Engineer: A loop methionine sits amid this site on a Nocardia DUF4286 family protein. The binder is a nanobody, numbered sequentially rather than by an antibody scheme.

Target: MAQRLLVFATPRAGAEEEYEKWYSEVHIPEMLEIPGVVSAEWHRLVRGGPDDESHLSVFVLAADAEATAVLGELRARSTDGRMTMSPAVDPTHTKITVYEAL

Starting nanobody: QWQLVESGGGLVQAGGSLRLSCTASGFTFSTYYMGWYRQTAGNEREWVAFISRNGRPQYADSVKGRFTISRDNAKNTVYLQMNSLKPEDTAVYYCAALRFFYDPSDTEGKEYWGQGTPVTVSS

Structure prediction before any mutation:
Amino acid sequence: MAQRLLVFATPRAGAEEEYEKWYSEVHIPEMLEIPGVVSAEWHRLVRGGPDDESHLSVFVLAADAEATAVLGELRARSTDGRMTMSPAVDPTHTKITVYEAL
Amino acid sequence: QWQLVESGGGLVQAGGSLRLSCTASGFTFSTYYMGWYRQTAGNEREWVAFISRNGRPQYADSVKGRFTISRDNAKNTVYLQMNSLKPEDTAVYYCAALRFFYDPSDTEGKEYWGQGTPVTVSS
């Protein structure tokens, strides 16, 4: 059963263009290099309330991949610099969740 | 209980140099990205530089080639060497500790800010 990482995020105010450029051109490609990450789909919020985040990305994991292993690799790559982070990221408005099909 | 304390700001003539320091306590410094931001009156804080946990730097275009960020994890300290200073660099400089990866088991905060150190570059 394939798992998905869902990333809900709102960038820092005034940094939306920088965030979107970095996310699509740098971050998604780097995420796709992680073993077990198969594909990514990137979305803007079109309807929600004030507590909802403005952006959603969905990373589909391989059927034999575990989300905990992928998240562990993400953390390792963040530590050693293989992940390029952006100043447009607002850590207080970034949430990573894991879902699986029923 | 956490603290970020900036130092090294002051008055300097254009073309001069300053070295800012930011010393951290009360959290696990080595697991945070460190950054420098700056703010002029009436404006939002502007990003200046980031440094990853392993010392990989990034710079805003406006300071690239003139500023150098570095860190010493043994001293819980991040530095900003500012060379070839311009009047446009005049601002209050803030250090920040940022944790971009969310981990539900992690009880530490995601973001900490210093109180700032003023830098004035006269022409």

Analyst: The structures and outcomes are all computed predictions, not measurements. That methionine, the target's Met85, meets all three binder loops: Tyr33 in CDR1, Gln58 in CDR2 and Phe100 in CDR3.

Engineer: What does Phe50Leu+Gln58Phe do in CDR2?

Analyst: Predicted affinity decreases sharply. Phe50 rests on target Ser86 and Pro87, and Gln58 hydrogen-bonds to Met85's backbone. The variant has no reliable placement, so either substitution could be responsible.

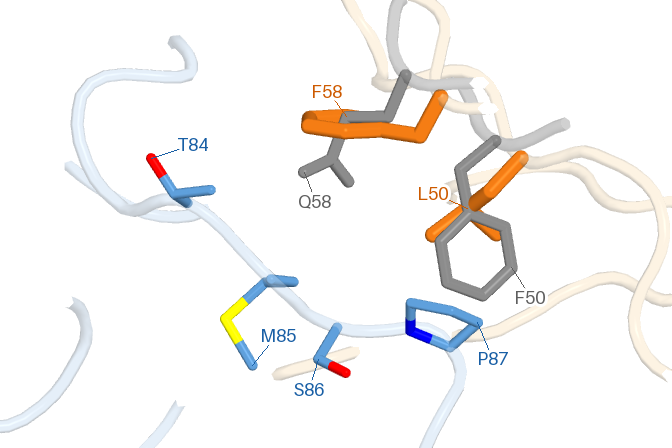
Phe50Leu+Gln58Phe by target Met85 and Pro87, with old side chains gray, new ones orange and target residues blue. Each close-up shows one of several predicted models, with close polar atoms joined by dashes; the text goes by what most predictions agree on, which may be fewer bonds.

Engineer: And Arg53Leu+Phe100Trp?

Analyst: The prediction is about level, so the start remains the incumbent. In CDR2, Leu53 touches target Thr79 without arginine's hydrogen bond. Trp100 covers target Met85, Val89 and Pro91 as phenylalanine does, suggesting room for a larger ring.

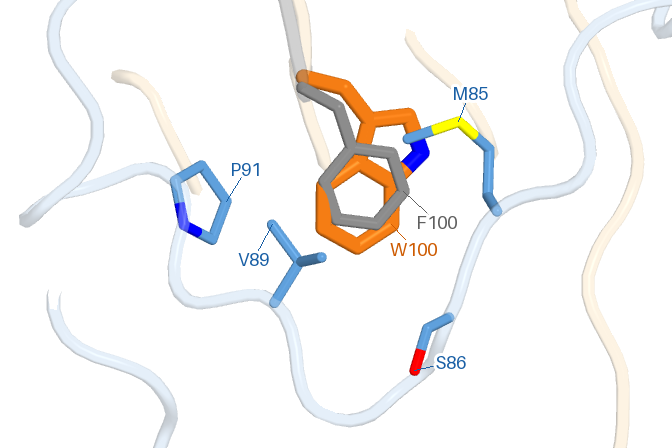
Phe100Trp with target Met85, Val89 and Pro91.

Engineer: What about Leu98Trp+Tyr102Met in CDR3?

Analyst: It comes out far behind in the prediction, with no dependable pose. Leu98 lies against target Pro91 while Tyr102 has no steady partner, so crowding at 98 is plausible but unproven.

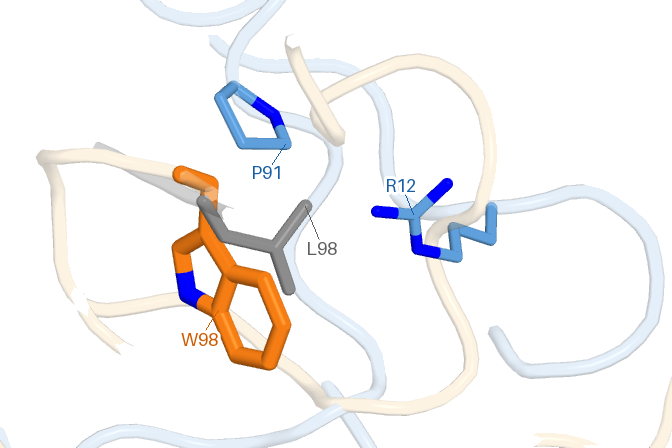
Leu98Trp overlaid on the earlier pose, with target Arg12 and Pro91.

Engineer: Lys110Leu alone, also in CDR3?

Analyst: Predicted affinity decreases. Both side chains touch target Pro91, while binder Arg56 stops packing against target Gly81. The local contacts don't explain the decline.

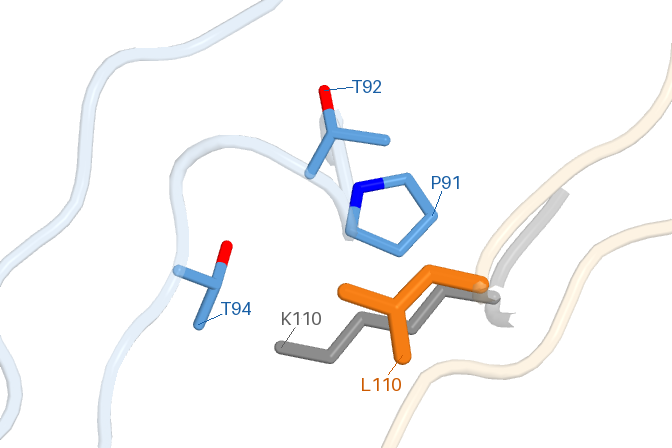
Lys110Leu with target Pro91, Thr92 and Thr94.

Engineer: How does Phe100Asp fare?

Analyst: Modelled affinity decreases steeply, and no convincing pose emerges. The ring covers target Met85, Val89 and Pro91, a greasy patch that probably cannot compensate for stripping water from a carboxylate.

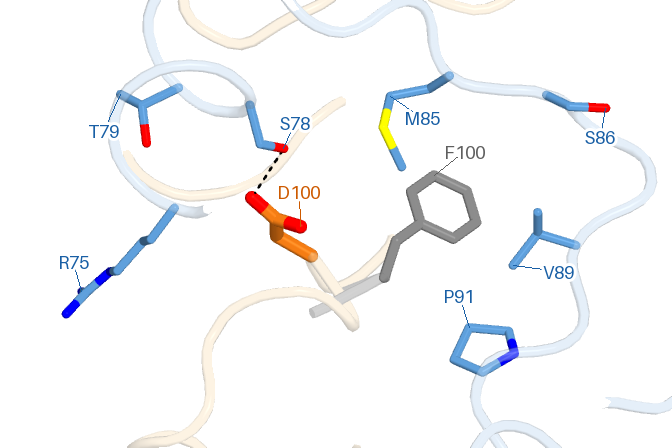
Phe100Asp with target Met85, Val89 and Pro91.

Engineer: Next door, Phe101Pro?

Analyst: It roughly ties in the prediction and isn't kept. The pose shifts, and position 101 trades target Leu74 for Met85, Val89 and Thr94. Hydrogen bonds lost from binder Asn54 and Arg56 may offset that packing.

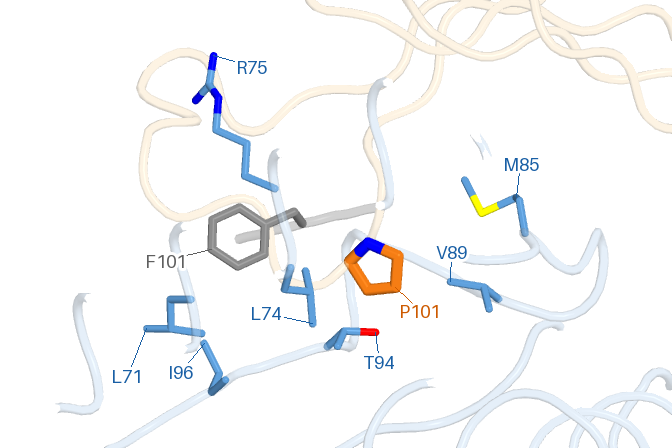
Phe101Pro with target Leu74, Met85, Val89 and Thr94.

Engineer: What comes of Asn54Gly+Phe100Tyr?

Analyst: It comes out ahead in the prediction and becomes the incumbent. Asn54 bonds to the backbone of target Thr79 and Asp80, whereas Gly54 bonds to Thr79 backbone to backbone, and binder Ser52 also reaches it. Tyr100 keeps the ring's contacts. Glycine may let CDR2 settle closer, though neither substitution is isolated.

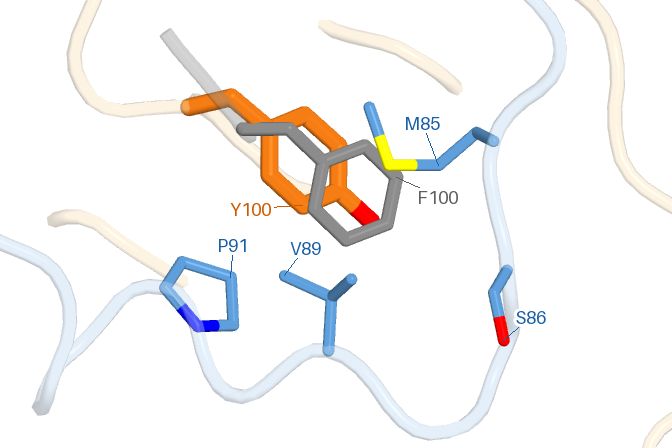
Phe100Tyr with target Met85, Val89 and Pro91.

Engineer: From there, Lys110Tyr?

Analyst: Expected affinity decreases greatly. Lysine lies along target Pro91 and Thr92, but the tyrosine variant cannot be placed confidently. A broad, rigid ring may fit poorly there.

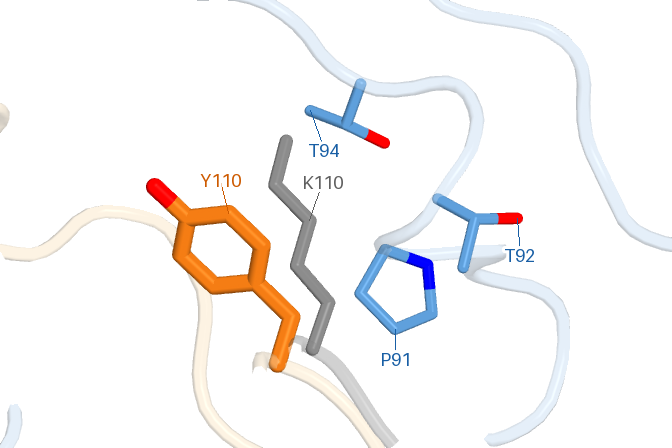
Lys110Tyr with target Pro91, Thr92 and Thr94.

Engineer: Back in CDR2, Arg53Gly?

Analyst: Predicted affinity increases, and the substitution carries forward. Arg53 bonds to target Thr79 but sits near the like-charged target Arg75. Glycine removes that charge and bonds to Thr79 through the backbone. Binder Tyr33 and Tyr100 gain hydrogen bonds to target Met83 and His27, respectively. Since the earlier pair containing Leu53 only ties, small size or flexibility may matter beyond charge removal.

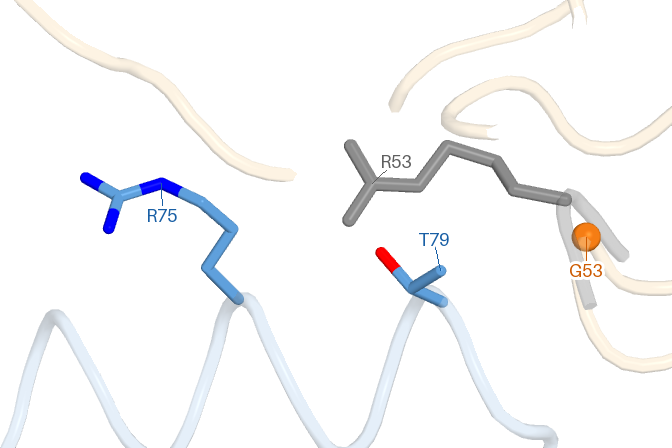
Arg53Gly with target Arg75 and Thr79.

Engineer: How about Gln58Phe+Phe101Trp+Glu111Leu?

Analyst: That lands far behind in the prediction. Phe58 touches target Thr84 but loses the bond to Met85, and position 101 moves from target Arg75 to Leu74. In CDR3, Leu111 touches target Thr92 but forfeits the salt bridge with Arg12. Packing apparently fails to replace those polar links.

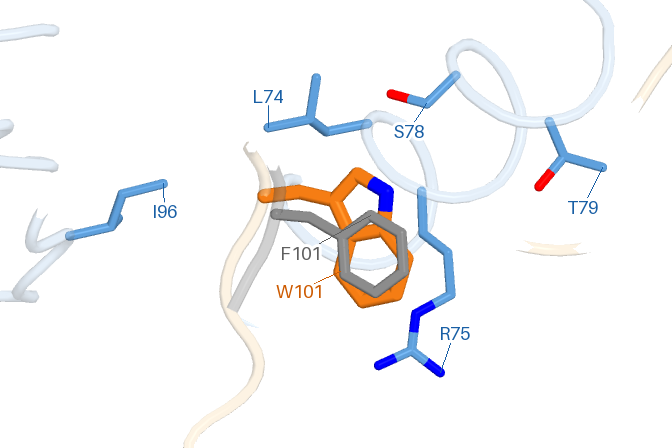
Phe101Trp with target Leu74 and Arg75.

Engineer: And Phe101Asp+Glu111Lys?

Analyst: Computed affinity decreases sharply. Asp101 gains a salt bridge with target Arg75, but Lys111 loses the one with Arg12, and binder Lys110 lets go of target Pro91 and Thr94. One new ion pair seems insufficient compensation.

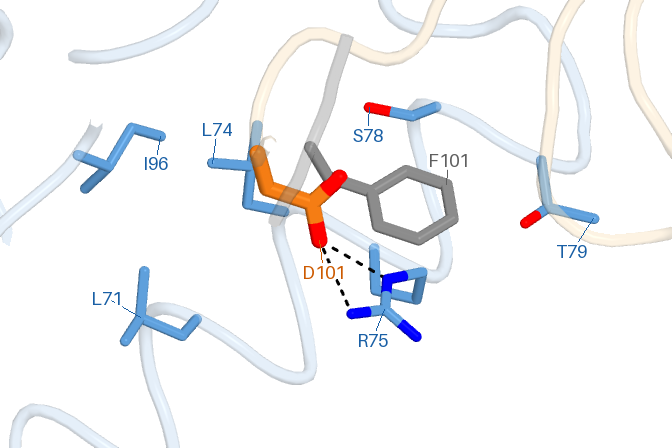
Phe101Asp with target Leu74 and Arg75.

Engineer: What does Leu98Phe+Phe101Tyr give?

Analyst: Predicted affinity holds about steady, so the incumbent stays. Phe98 keeps target Pro91 and adds Met85, while Tyr101 still leans on target Arg75. Both rings seem tolerated without benefit.

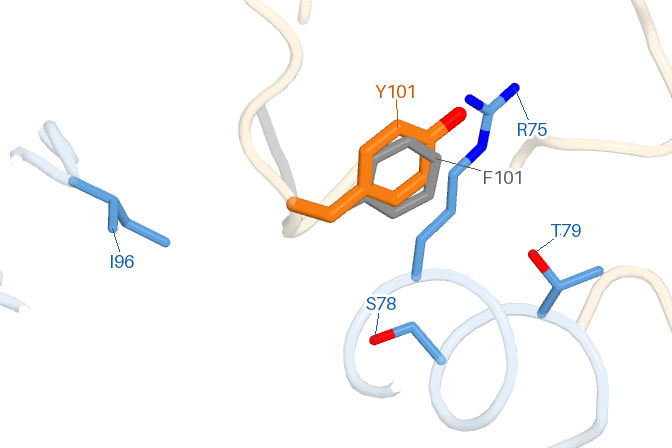
Phe101Tyr with target Arg75, Ser78 and Ile96.

Engineer: Gly54Lys+Arg56Leu+Gln58Met, all in CDR2?

Analyst: The prediction puts it far behind. Lys54 keeps the backbone bond to target Thr79 and adds packing, and Leu56 still touches target Gly81. Met58 contacts target Thr84 and Met85 without glutamine's hydrogen bond. Losing that bond or glycine's flexibility could be the cost.

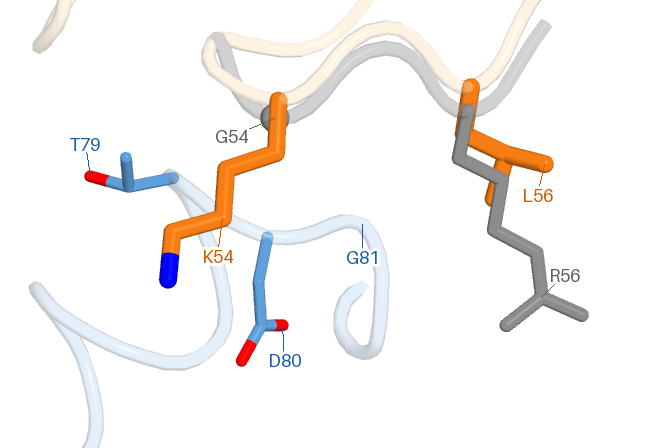
Gly54Lys+Arg56Leu with target Thr79, Asp80 and Gly81.

Engineer: This round has Ser30Phe+Leu98Gly+Phe101Leu. What happens?

Analyst: There is a large decrease in predicted affinity, with no trustworthy pose. Ser30 in CDR1 only grazes target Thr79, while Leu98 and Phe101 meet target Pro91 and Arg75. Removing the side chain at 98 may leave a gap, but the three effects can't be separated.

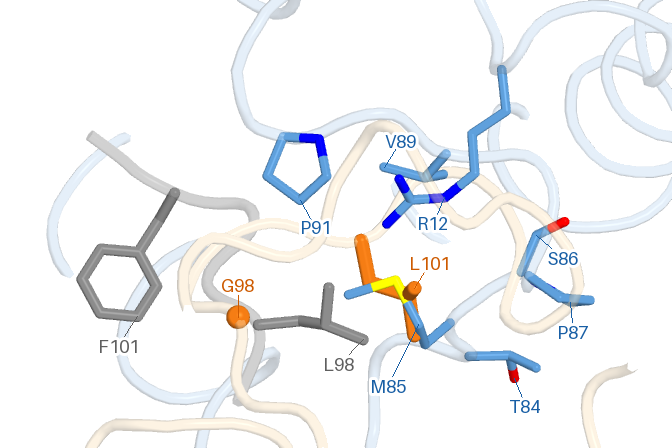
Leu98Gly+Phe101Leu overlaid on the earlier pose, with target Met85, Val89 and Pro91.

Engineer: Gly109Leu, in CDR3?

Analyst: It makes little difference to the prediction and isn't retained. Neither residue steadily contacts the target, so the added side chain probably has nothing to grip.

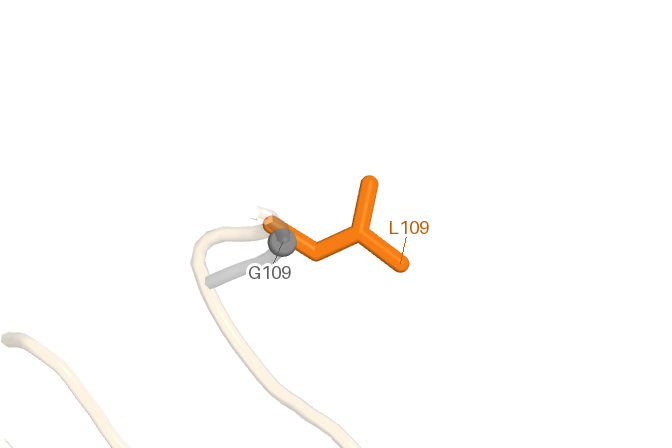
Gly109Leu, with no target residue near enough to draw.

Engineer: What about Gly54Ile+Phe101Thr+Glu111Arg?

Analyst: It comes out far behind in the prediction. Ile54 keeps the bond to target Thr79, and Thr101 only brushes target Arg75. Arg111 pairs with target Asp90 instead of Arg12. That swap looks chemically reasonable, so the contacts leave the size of the loss unexplained.

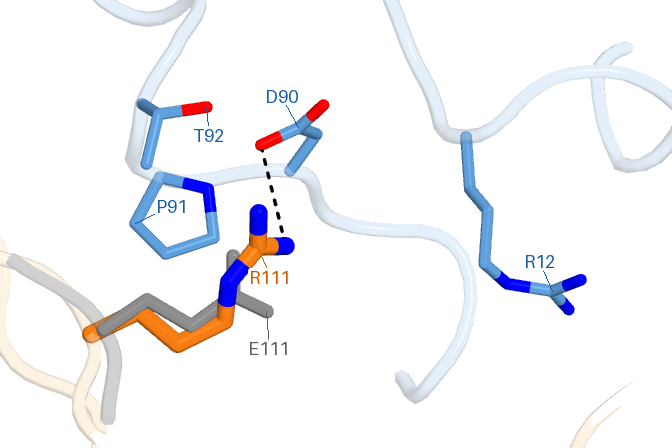
Glu111Arg with target Arg12, Asp90 and Thr92.

Engineer: And Phe101Pro+Ser105Asp+Lys110Leu, all in CDR3?

Analyst: Predicted affinity increases, making this the incumbent. Pro101 leaves target Arg75 for Thr94 and Ile96, whose nonpolar groups may suit its compact ring. Leu110 lies on target Pro91 and Thr92, giving up lysine's bond to Thr94. Position 105 has no steady contact either way. Alone in the starting design, Pro101 ties and Leu110 falls behind, so the gain may depend on their pairing, Asp105 or the intervening substitutions.

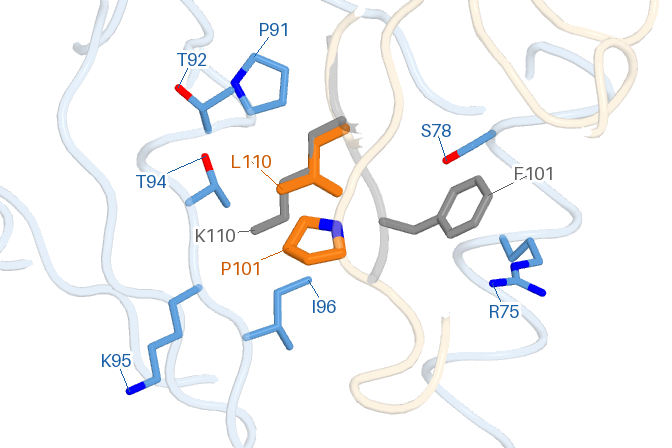
Phe101Pro+Lys110Leu with target Pro91, Thr92, Thr94 and Ile96.

Engineer: How does Phe50Trp+Gly54His+Arg56Leu compare?

Analyst: Modelled affinity decreases greatly. Phe50 sits against target Met85, Ser86 and Pro87, a stretch tryptophan only skims. Leu56 loses arginine's hydrogen bonds to target Gly81 and Thr84. His54 adds packing on target Thr79 and Asp80, apparently too little to compensate.

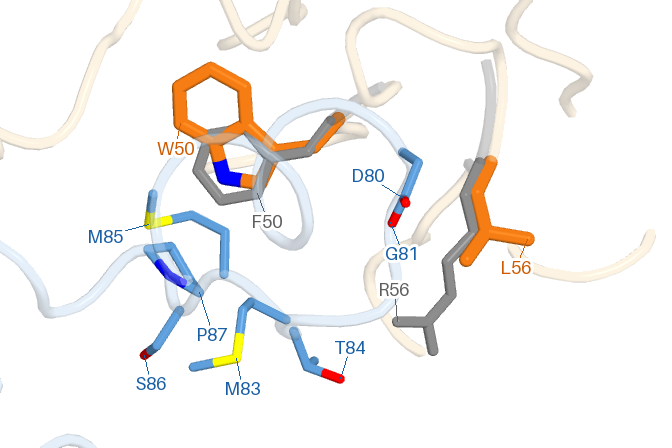
Phe50Trp+Arg56Leu with target Gly81, Thr84, Met85 and Pro87.

Engineer: And Arg99Met+Tyr100Arg in CDR3?

Analyst: The pair falls far behind in the prediction. Met99 removes a positive charge near target Arg75 but scarcely reaches Pro91. Arg100 keeps target Met85 and bonds to Thr84's backbone, yet loses Val89. As with aspartate, charge at 100 probably suits this patch poorly.

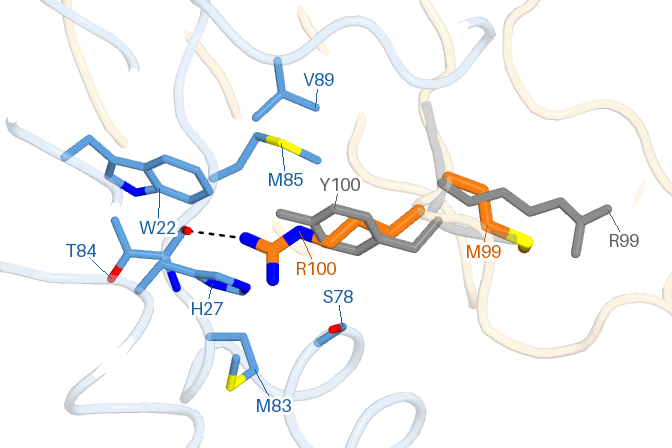
Arg99Met+Tyr100Arg with target Thr84, Met85 and Val89.

Engineer: Which design is best overall?

Analyst: The one carrying Arg53Gly+Asn54Gly+Phe100Tyr+Phe101Pro+Ser105Asp+Lys110Leu. It comes out far ahead of the start in the prediction, with a confidently modelled interface.

Final nanobody: QWQLVESGGGLVQAGGSLRLSCTASGFTFSTYYMGWYRQTAGNEREWVAFISGGGRPQYADSVKGRFTISRDNAKNTVYLQMNSLKPEDTAVYYCAALRYPYDPDDTEGLEYWGQGTPVTVSS

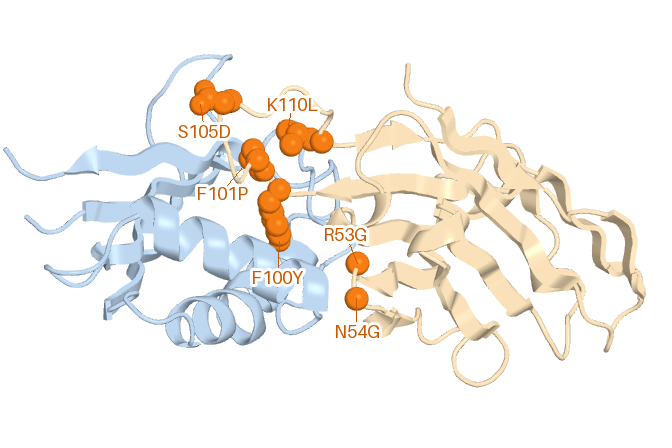
The final complex, with the target pale blue, the binder pale orange and side chains that differ from the start as orange spheres.

Engineer: So what does this target want from a binder?

Analyst: The predictions favor nonpolar cover for the target loop from Met85 to Pro91, supplied by binder Tyr33, Trp47, Phe50, leucine or phenylalanine at 98, and an aromatic ring at 100. They favor glycines at 53 and 54 against target Thr79's backbone. Pro101 and Leu110 extend the packing, though their advantage appears only in combination.

The favored design also keeps polar links: binder Arg56 to target Gly81 and Thr84, binder Gln58 to target Met85, and binder Glu111 and Asp106 to target Arg12 and Arg75, respectively.

The predictions disfavor charge at 100 and tyrosine at 110. Replacing Phe50, Gly54, Arg56, Gln58 or Glu111, or putting tryptophan or glycine at 98, also looks risky, although that evidence comes entirely from grouped substitutions.